Nanobody swaps against a HIT family protein

A phenylalanine flanked by two glutamates, an oily ring between negative charges, marks this site on a HIT family protein from Salinisphaera sp. The binder is a nanobody. All structures and changes in binding described here are computed, not measured.

Target sequence: MTPPVRIAPIVLYPEPTPMDINEQLLADCHMLGSLERASVLLHRNASVGWLILVVDTAAIDWHQLDDDEHARVAAQVRALSRFVANEFEADKLNVATLGNQVAQMHIHIIARHRNDPCWPRPVWGNLDQSSDYSATMIATLRDRLVGELGLETAGLA

Starting nanobody: EVQLVESGGGLVQAGGSLRLSCAASGSIDFIYRMGWYRQAPGKQRVVVASINYFGGIKYSNSVKGRFTISRDNAKNTVYLQMNSLKPEDTAVYYCWLKLYGEDDYWGQGTQVTVSS

Backbone model:
Amino acid sequence: MTPPVRIAPIVLYPEPTPMDINEQLLADCHMLGSLERASVLLHRNASVGWLILVVDTAAIDWHQLDDDEHARVAAQVRALSRFVANEFEADKLNVATLGNQVAQMHIHIIARHRNDPCWPRPVWGNLDQSSDYSATMIATLRDRLVGELGLETAGLA
Amino acid sequence: EVQLVESGGGLVQAGGSLRLSCAASGSIDFIYRMGWYRQAPGKQRVVVASINYFGGIKYSNSVKGRFTISRDNAKNTVYLQMNSLKPEDTAVYYCWLKLYGEDDYWGQGTQVTVSS
């Protein structure tokens, strides 16, 4: 018996397409990895612990997300917030979207400490001079995100 | 090779203040956590305070409210401001740091003596 060339079409799940990230975000941040239809970045200003979730969506604001996208993004923000609070031992989080200069939807999750450089002010316009992270610290944060949130890091090296 | 240089110890009367400092030097990539331990005569070395790179702070209960830890990341230096000192604070104070996950480094210690 010759097997049919195709008994049924091969169902291939498409490989995740790498999302395009705005060049200003990539200039300001280290790429840590991906979650479902989102990227996780680390802001280069190491004076505060500052993660950014970039959402793979055509939406630019929260209210434009459909119900499934909104639920997924909210869950991702909550999980990242838990990580940021614990990893950086934050006194408080600031979780915000701005988007006035970069319209691509991205959510800031920032660890705040009462002794950080600009407490109690928001970080925007109030952080000076930054030291960047070391490669070792970036790798450590990435590994922790893989373990705690299932961050995907394929193709990052 | 990482080296820790402590300073600021000495003799002080009860109720007084001292400020300890500790500068780290050598081949240092990223110091995740710095802090202070102390060892009173006949006792185990115990944590006093620690601070991570981002300003996350932990104090032992015995010093909370009296001691303040701070850190200058650009200088790889940690400070301990000790106010309202008591005779039971008498100890050798050790600077300590932790690099990425695996290595601890210790200073040689500085004596703090609080007389009644």

Numbering runs sequentially along each chain, without an antibody scheme. At the start, the nanobody's CDR1 loop lies against the target's Tyr133 to Met137 stretch, CDR2 meets target Phe88, Glu89 and nearby loops, and CDR3 reaches target Thr140. Each round makes swaps in the best nanobody so far, called the parent, and is judged against it.

Round 1. What follows from G56R+Y100P, in CDR2 and CDR3?

Prediction: Computed binding drops sharply, and the parent stays. Binder Gly56 grazes target Glu89 and His113 in the parent, and binder Tyr100 rests on target Thr140. The variant cannot be placed reliably. Proline may distort CDR3 or arginine may crowd CDR2, but their effects are not separated.

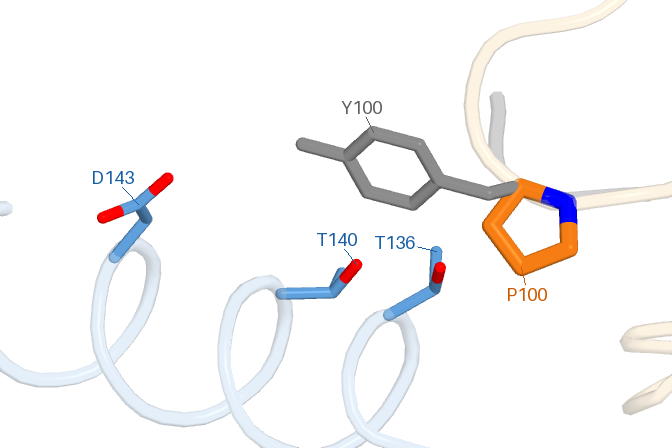
Y100P overlaid on the parent's pose near target Thr136, Thr140 and Asp143, with the old side chain gray, the new one orange and target residues blue. In every panel, a dashed line is a polar contact in that particular model; the text follows the consensus of the predictions, so the two can differ.

Round 2. How does N52M in CDR2 fare?

Prediction: It is predicted to bind better and becomes the parent. Binder Asn52 hydrogen-bonds to target Glu89, whereas methionine lies against target Phe88. A flexible, nonpolar chain on that ring plausibly outweighs the lost polar bond. Nearby, binder Phe54 trades target Met137 for Ser47.

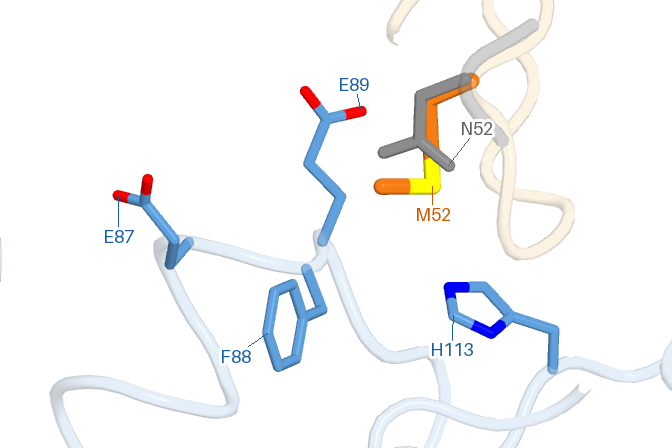
N52M beside target Glu87, Phe88, Glu89 and His113.

Round 3. What does M52Y+F54I do in CDR2?

Prediction: Predicted binding is greatly reduced, so both swaps are dropped. The parent's Met52 and Phe54 share target Phe88, and Phe54 also meets target Ser47, Val48, Gly49 and Tyr133. No dependable pose emerges afterward. Tyrosine may be too bulky, and branched isoleucine may fit poorly where a flat ring sat.

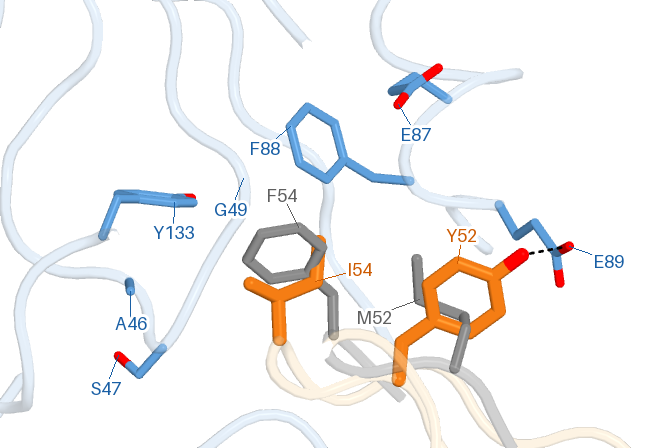
M52Y+F54I among target Ser47, Gly49, Phe88 and Tyr133.

Round 4. What is the effect of Y53R in CDR2?

Prediction: The predicted effect is strongly negative, and tyrosine stays. Binder Tyr53 leans on target Ala46, while the arginine variant has no convincing placement. That modest contact hardly explains so large a loss, though the position may prefer a ring to a flexible, charged chain.

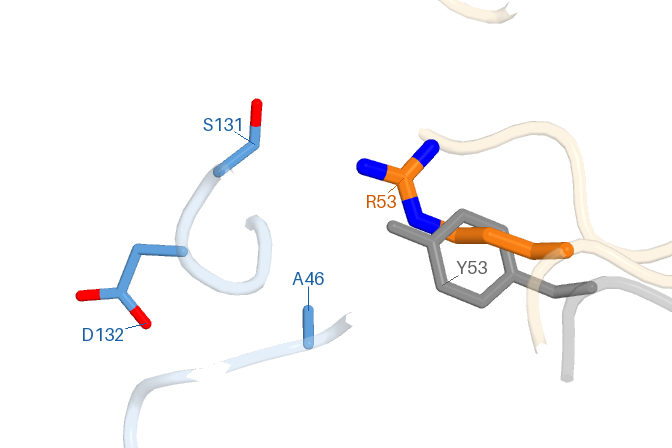
Y53R near target Ala46, Ser131 and Asp132.

Round 5. What happens with G55A+Y100F, in CDR2 and CDR3?

Prediction: The pair is predicted to impair binding severely and is discarded. The backbone of binder Gly55 hydrogen-bonds to target Asn115. In this parent, Tyr100 hydrogen-bonds to target Glu87 and lies along target Met137, Thr140 and Leu141. The variant's pose is uncertain. Phenylalanine lacks the hydroxyl and alanine restricts the backbone, so either could be responsible.

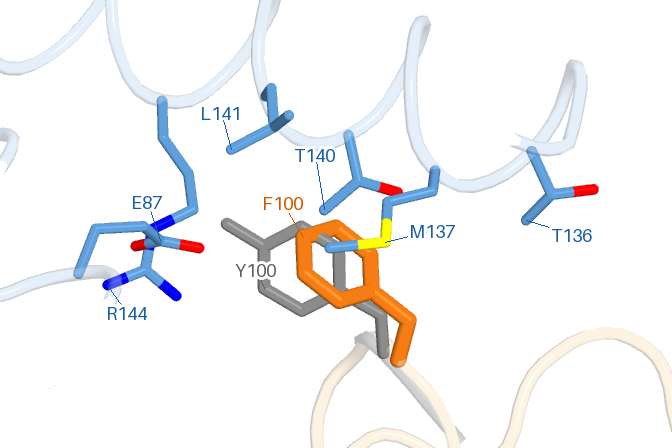
Y100F with target Glu87, Met137, Thr140 and Leu141.

Round 6. How does Y53W+F54L in CDR2 compare?

Prediction: It is predicted to bind far worse, leaving the parent in place. Binder Tyr53 touches target Ala46, and binder Phe54 sits among target Val48, Phe88 and Tyr133. With the swaps, no trustworthy complex forms in the model. Leucine may be a poor substitute for the ring, but the larger tryptophan could also be to blame.

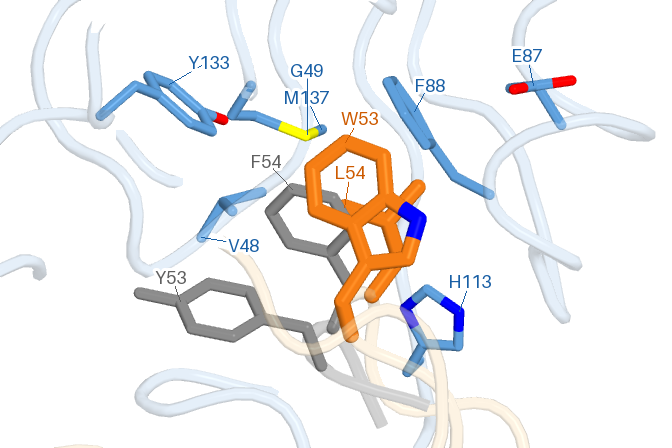
Y53W+F54L overlaid on the parent's pose near target Val48, Phe88 and Tyr133.

Round 7. What about F54P in CDR2?

Prediction: Computed binding falls steeply, and Phe54 is retained. Besides its ring contacts, binder Phe54 has a backbone hydrogen bond to target His113. The proline variant finds no reliable pose, probably because proline both removes the aromatic surface and constrains the loop.

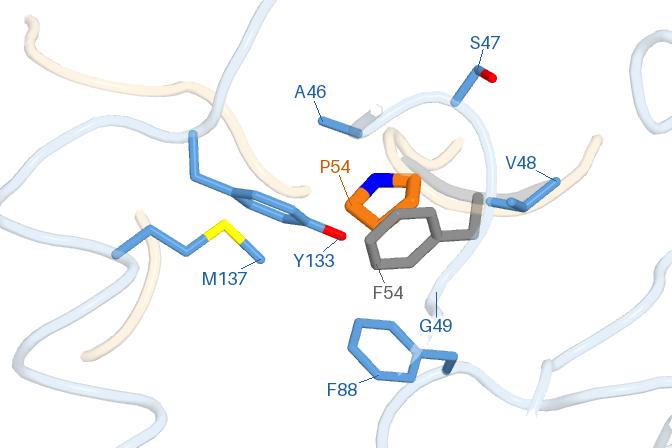
F54P among target Val48, Gly49, Phe88 and Tyr133.

Round 8. What comes of F30N+Y32W in CDR1?

Prediction: Predicted binding is greatly improved, making this the parent. Binder Phe30 contacts target Tyr133 and Met137, while the smaller Asn30 contacts Thr136 and Met137. Binder Tyr32 hydrogen-bonds to the backbone of target Glu87, while Trp32 spans target Phe88 and Met137, a nonpolar patch that should suit its broad ring. Binder Tyr53 also gains target Tyr133. This round alone cannot divide the credit.

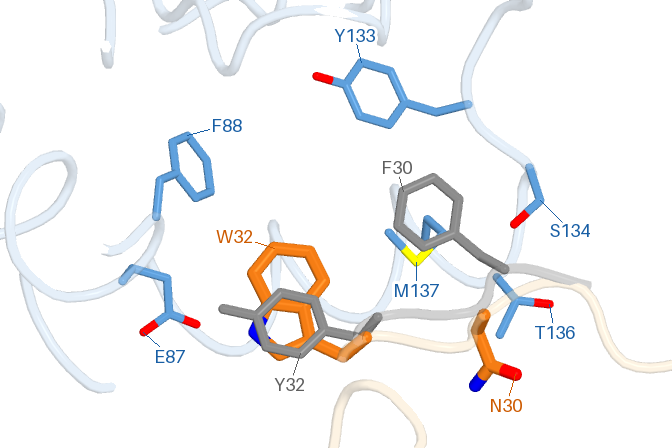
F30N+Y32W beside target Phe88, Tyr133, Thr136 and Met137.

Round 9. What does N30F do in CDR1?

Prediction: Computed binding goes down, so Asn30 stays. The restored phenylalanine exchanges target Thr136 for Tyr133, and binder Tyr53 loses its hold on that tyrosine. The two binder rings may compete for one surface. Since Trp32 is unchanged, asparagine appears to contribute in its own right.

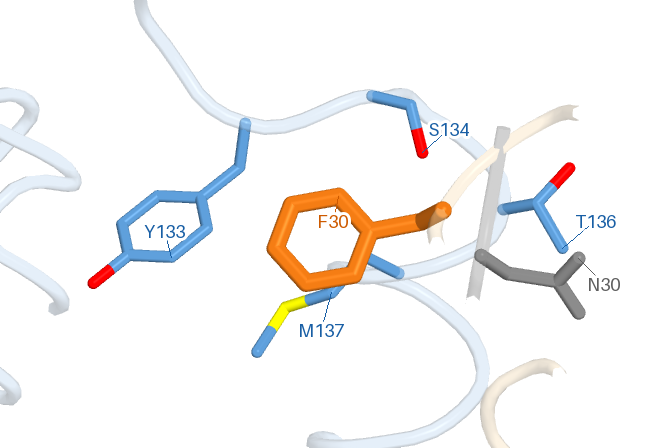
N30F near target Tyr133, Ser134, Thr136 and Met137.

Round 10. How does F54Y in CDR2 turn out?

Prediction: The swap is predicted to impair binding greatly and is not kept. Binder Phe54 nestles against target Val48, Gly49, Phe88 and Tyr133. Tyrosine instead meets target Ser47, Phe88 and His113 and hydrogen-bonds to the Phe88 backbone, while binder Met52 slips off Phe88. The hydroxyl seems to displace the ring from a nonpolar pocket, at a cost the new bond does not repay.

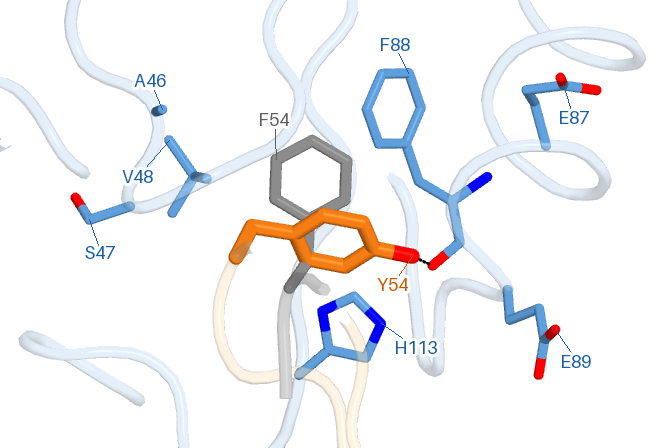
F54Y with target Ser47, Val48, Phe88 and His113.

Round 11. What follows from M52S+Y100A, in CDR2 and CDR3?

Prediction: Predicted binding is much reduced, and the parent stands. Binder Ser52 only brushes target Phe88, which methionine covers. Binder Ala100 keeps target Met137 and Thr140 but loses Leu141 and the hydrogen bond to Glu87. Both side chains look too short for their places, though neither is tested alone.

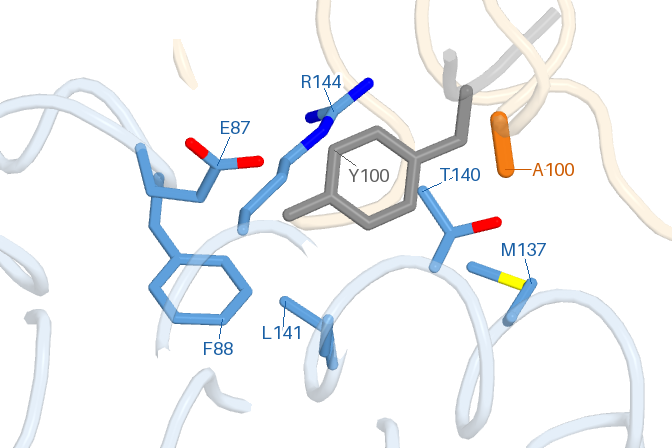
Y100A near target Glu87, Met137, Thr140 and Leu141.

Round 12. What is the effect of N30T+G56K, in CDR1 and CDR2?

Prediction: The predicted effect is negative, and neither swap is kept. Binder Thr30 retains target Met137 and trades Thr136 for a hydrogen bond to Ser134. Where Gly56 scarcely reaches the target, binder Lys56 contacts target Glu89 and His113 and forms a salt bridge with Asp91. These added contacts do not explain the decline.

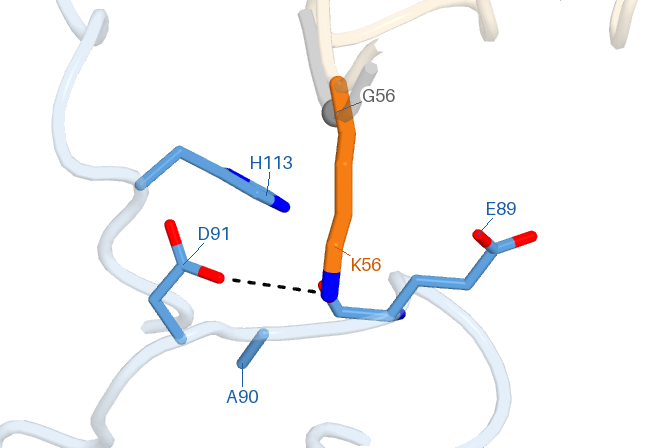
G56K beside target Glu89, Asp91 and His113.

Round 13. How does G55I+Y100N fare, in CDR2 and CDR3?

Prediction: It is predicted to bind much worse and is set aside. The parent's Gly55 bonds to target Asn115, and its Tyr100 links target Glu87 to the helix carrying Met137. The variant has no credible pose. Asparagine is probably too short to make that link, and isoleucine may strain the loop.

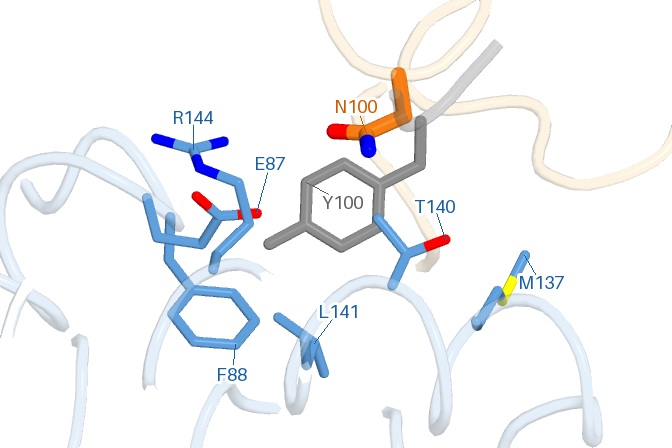
Y100N with target Glu87, Met137, Leu141 and Arg144.

Round 14. What happens with N30F+M52N, in CDR1 and CDR2?

Prediction: Predicted binding is reduced, so the parent carries on. Binder Phe30 again takes target Tyr133 in place of Thr136. Binder Asn52 replaces methionine's packing against target Phe88 with a hydrogen bond to its backbone, and binder Trp32 loses target Met137. The result agrees with the single swaps of rounds 2 and 9.

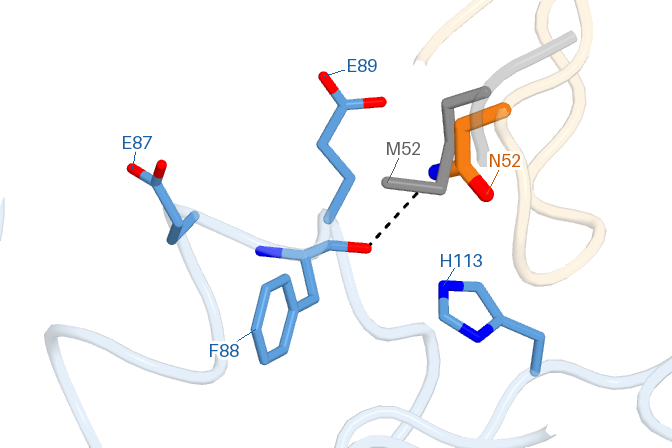
M52N near target Glu87, Phe88 and Glu89.

Round 15. What does Y53F+G55L do in CDR2?

Prediction: Computed binding goes down, and the pair is dropped. Binder Phe53 keeps tyrosine's contacts with target Tyr133 and Met137 and adds Ala46. Binder Leu55 preserves the backbone bond to target Asn115. The contacts leave the loss unexplained, though the missing hydroxyl or glycine's flexibility could matter.

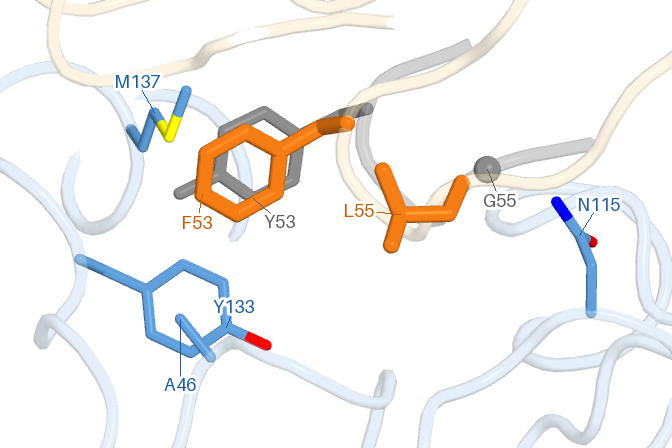
Y53F+G55L with target Ala46, Asn115, Tyr133 and Met137.

Round 16. What comes of D29Y+Y53R, in CDR1 and CDR2?

Prediction: The predicted effect is large and negative, and the parent remains. Binder Asp29 hydrogen-bonds to target Ser134 and Thr136, which Tyr29 merely skims. Binder Arg53 keeps target Met137 but gives up Tyr133. A short acid may suit the start of this target helix better than a ring does, but Y53R already fares badly alone in round 4.

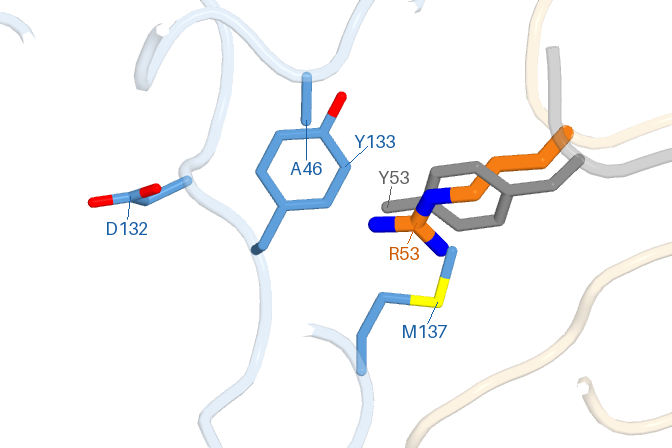
Y53R beside target Asp132, Tyr133 and Met137.

Round 17. How does F54Y+G101L compare, in CDR2 and CDR3?

Prediction: It is predicted to bind far worse and is not carried forward. The parent's Phe54 fills the pocket by target Phe88, and its Gly101 lightly touches target Thr140. The variant's placement is unresolved. Given round 10, F54Y could account for the loss, so little is learned about leucine.

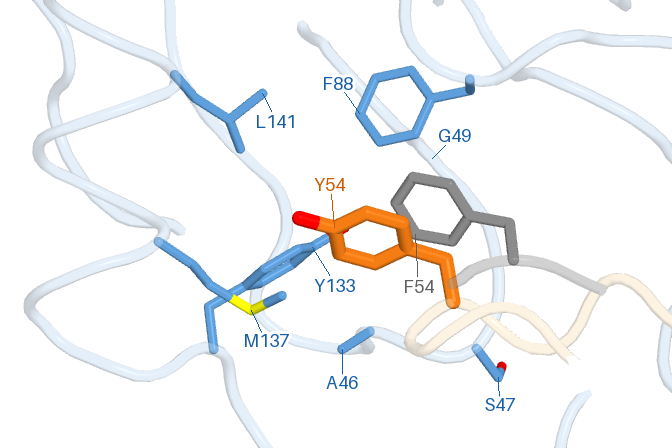
F54Y among target Ser47, Gly49, Phe88 and Tyr133.

Round 18. What is the effect of G56S+K98R, in CDR2 and CDR3?

Prediction: Computed binding goes up, and the variant becomes the parent. Binder Gly56 hardly reaches target His113 and Asn115, whereas Ser56 rests against target Glu89 and hydrogen-bonds to it. A small hydroxyl is a natural partner for that acid. Neither lysine nor arginine at binder position 98 holds a lasting target contact, so serine is the likelier cause, although it is not tested alone.

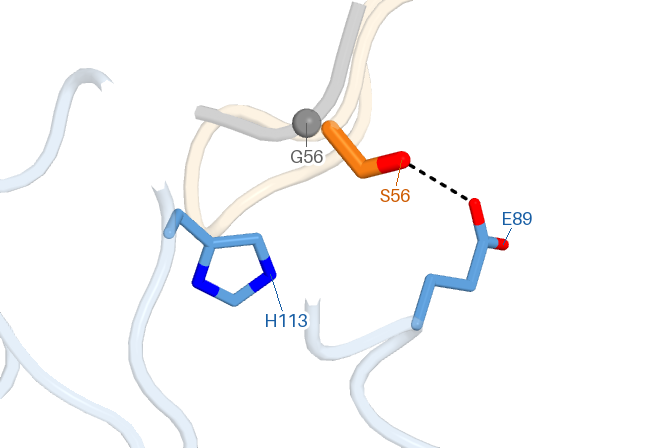
G56S beside target Glu89 and His113.

The best design overall is that of round 18, which carries F30N+Y32W+N52M+G56S+K98R. It is predicted to bind far better than the start, and its interface is modelled with confidence.

Final nanobody: EVQLVESGGGLVQAGGSLRLSCAASGSIDNIWRMGWYRQAPGKQRVVVASIMYFGSIKYSNSVKGRFTISRDNAKNTVYLQMNSLKPEDTAVYYCWLRLYGEDDYWGQGTQVTVSS

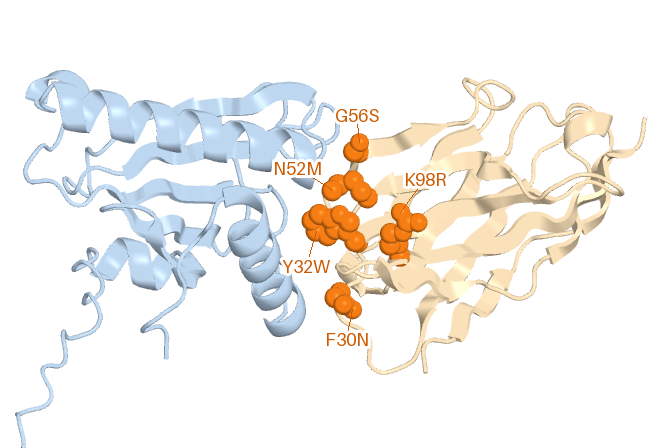
The whole final complex, with the target pale blue, the binder pale orange and side chains that differ from the start as orange spheres.

For this target, the predictions favor nonpolar cover over Phe88, Tyr133 and Met137. The binder supplies it with phenylalanine at 54, flexible methionine at 52, tyrosine at 53 and tryptophan at 32, the last introduced only as part of a pair. At binder position 30, small, polar asparagine is preferred to phenylalanine.

Around that core, the favored design meets polar groups with polar partners. Binder Asp29 bonds to target Ser134 and Thr136, binder Arg33 and Ser56 engage target Glu89, and the backbone of binder Gly55 holds target Asn115. Binder Tyr100 bonds to target Glu87 while lying along the target helix from Met137 to Arg144.

The predictions argue most directly against tyrosine or proline at binder position 54, arginine at 53 and phenylalanine at 30. Replacing binder Asp29, Gly55 or Tyr100 also looks unfavorable, though that evidence comes only from paired swaps. An added hydrogen bond or salt bridge does not by itself ensure better predicted binding, especially if the packing around target Phe88 is disturbed.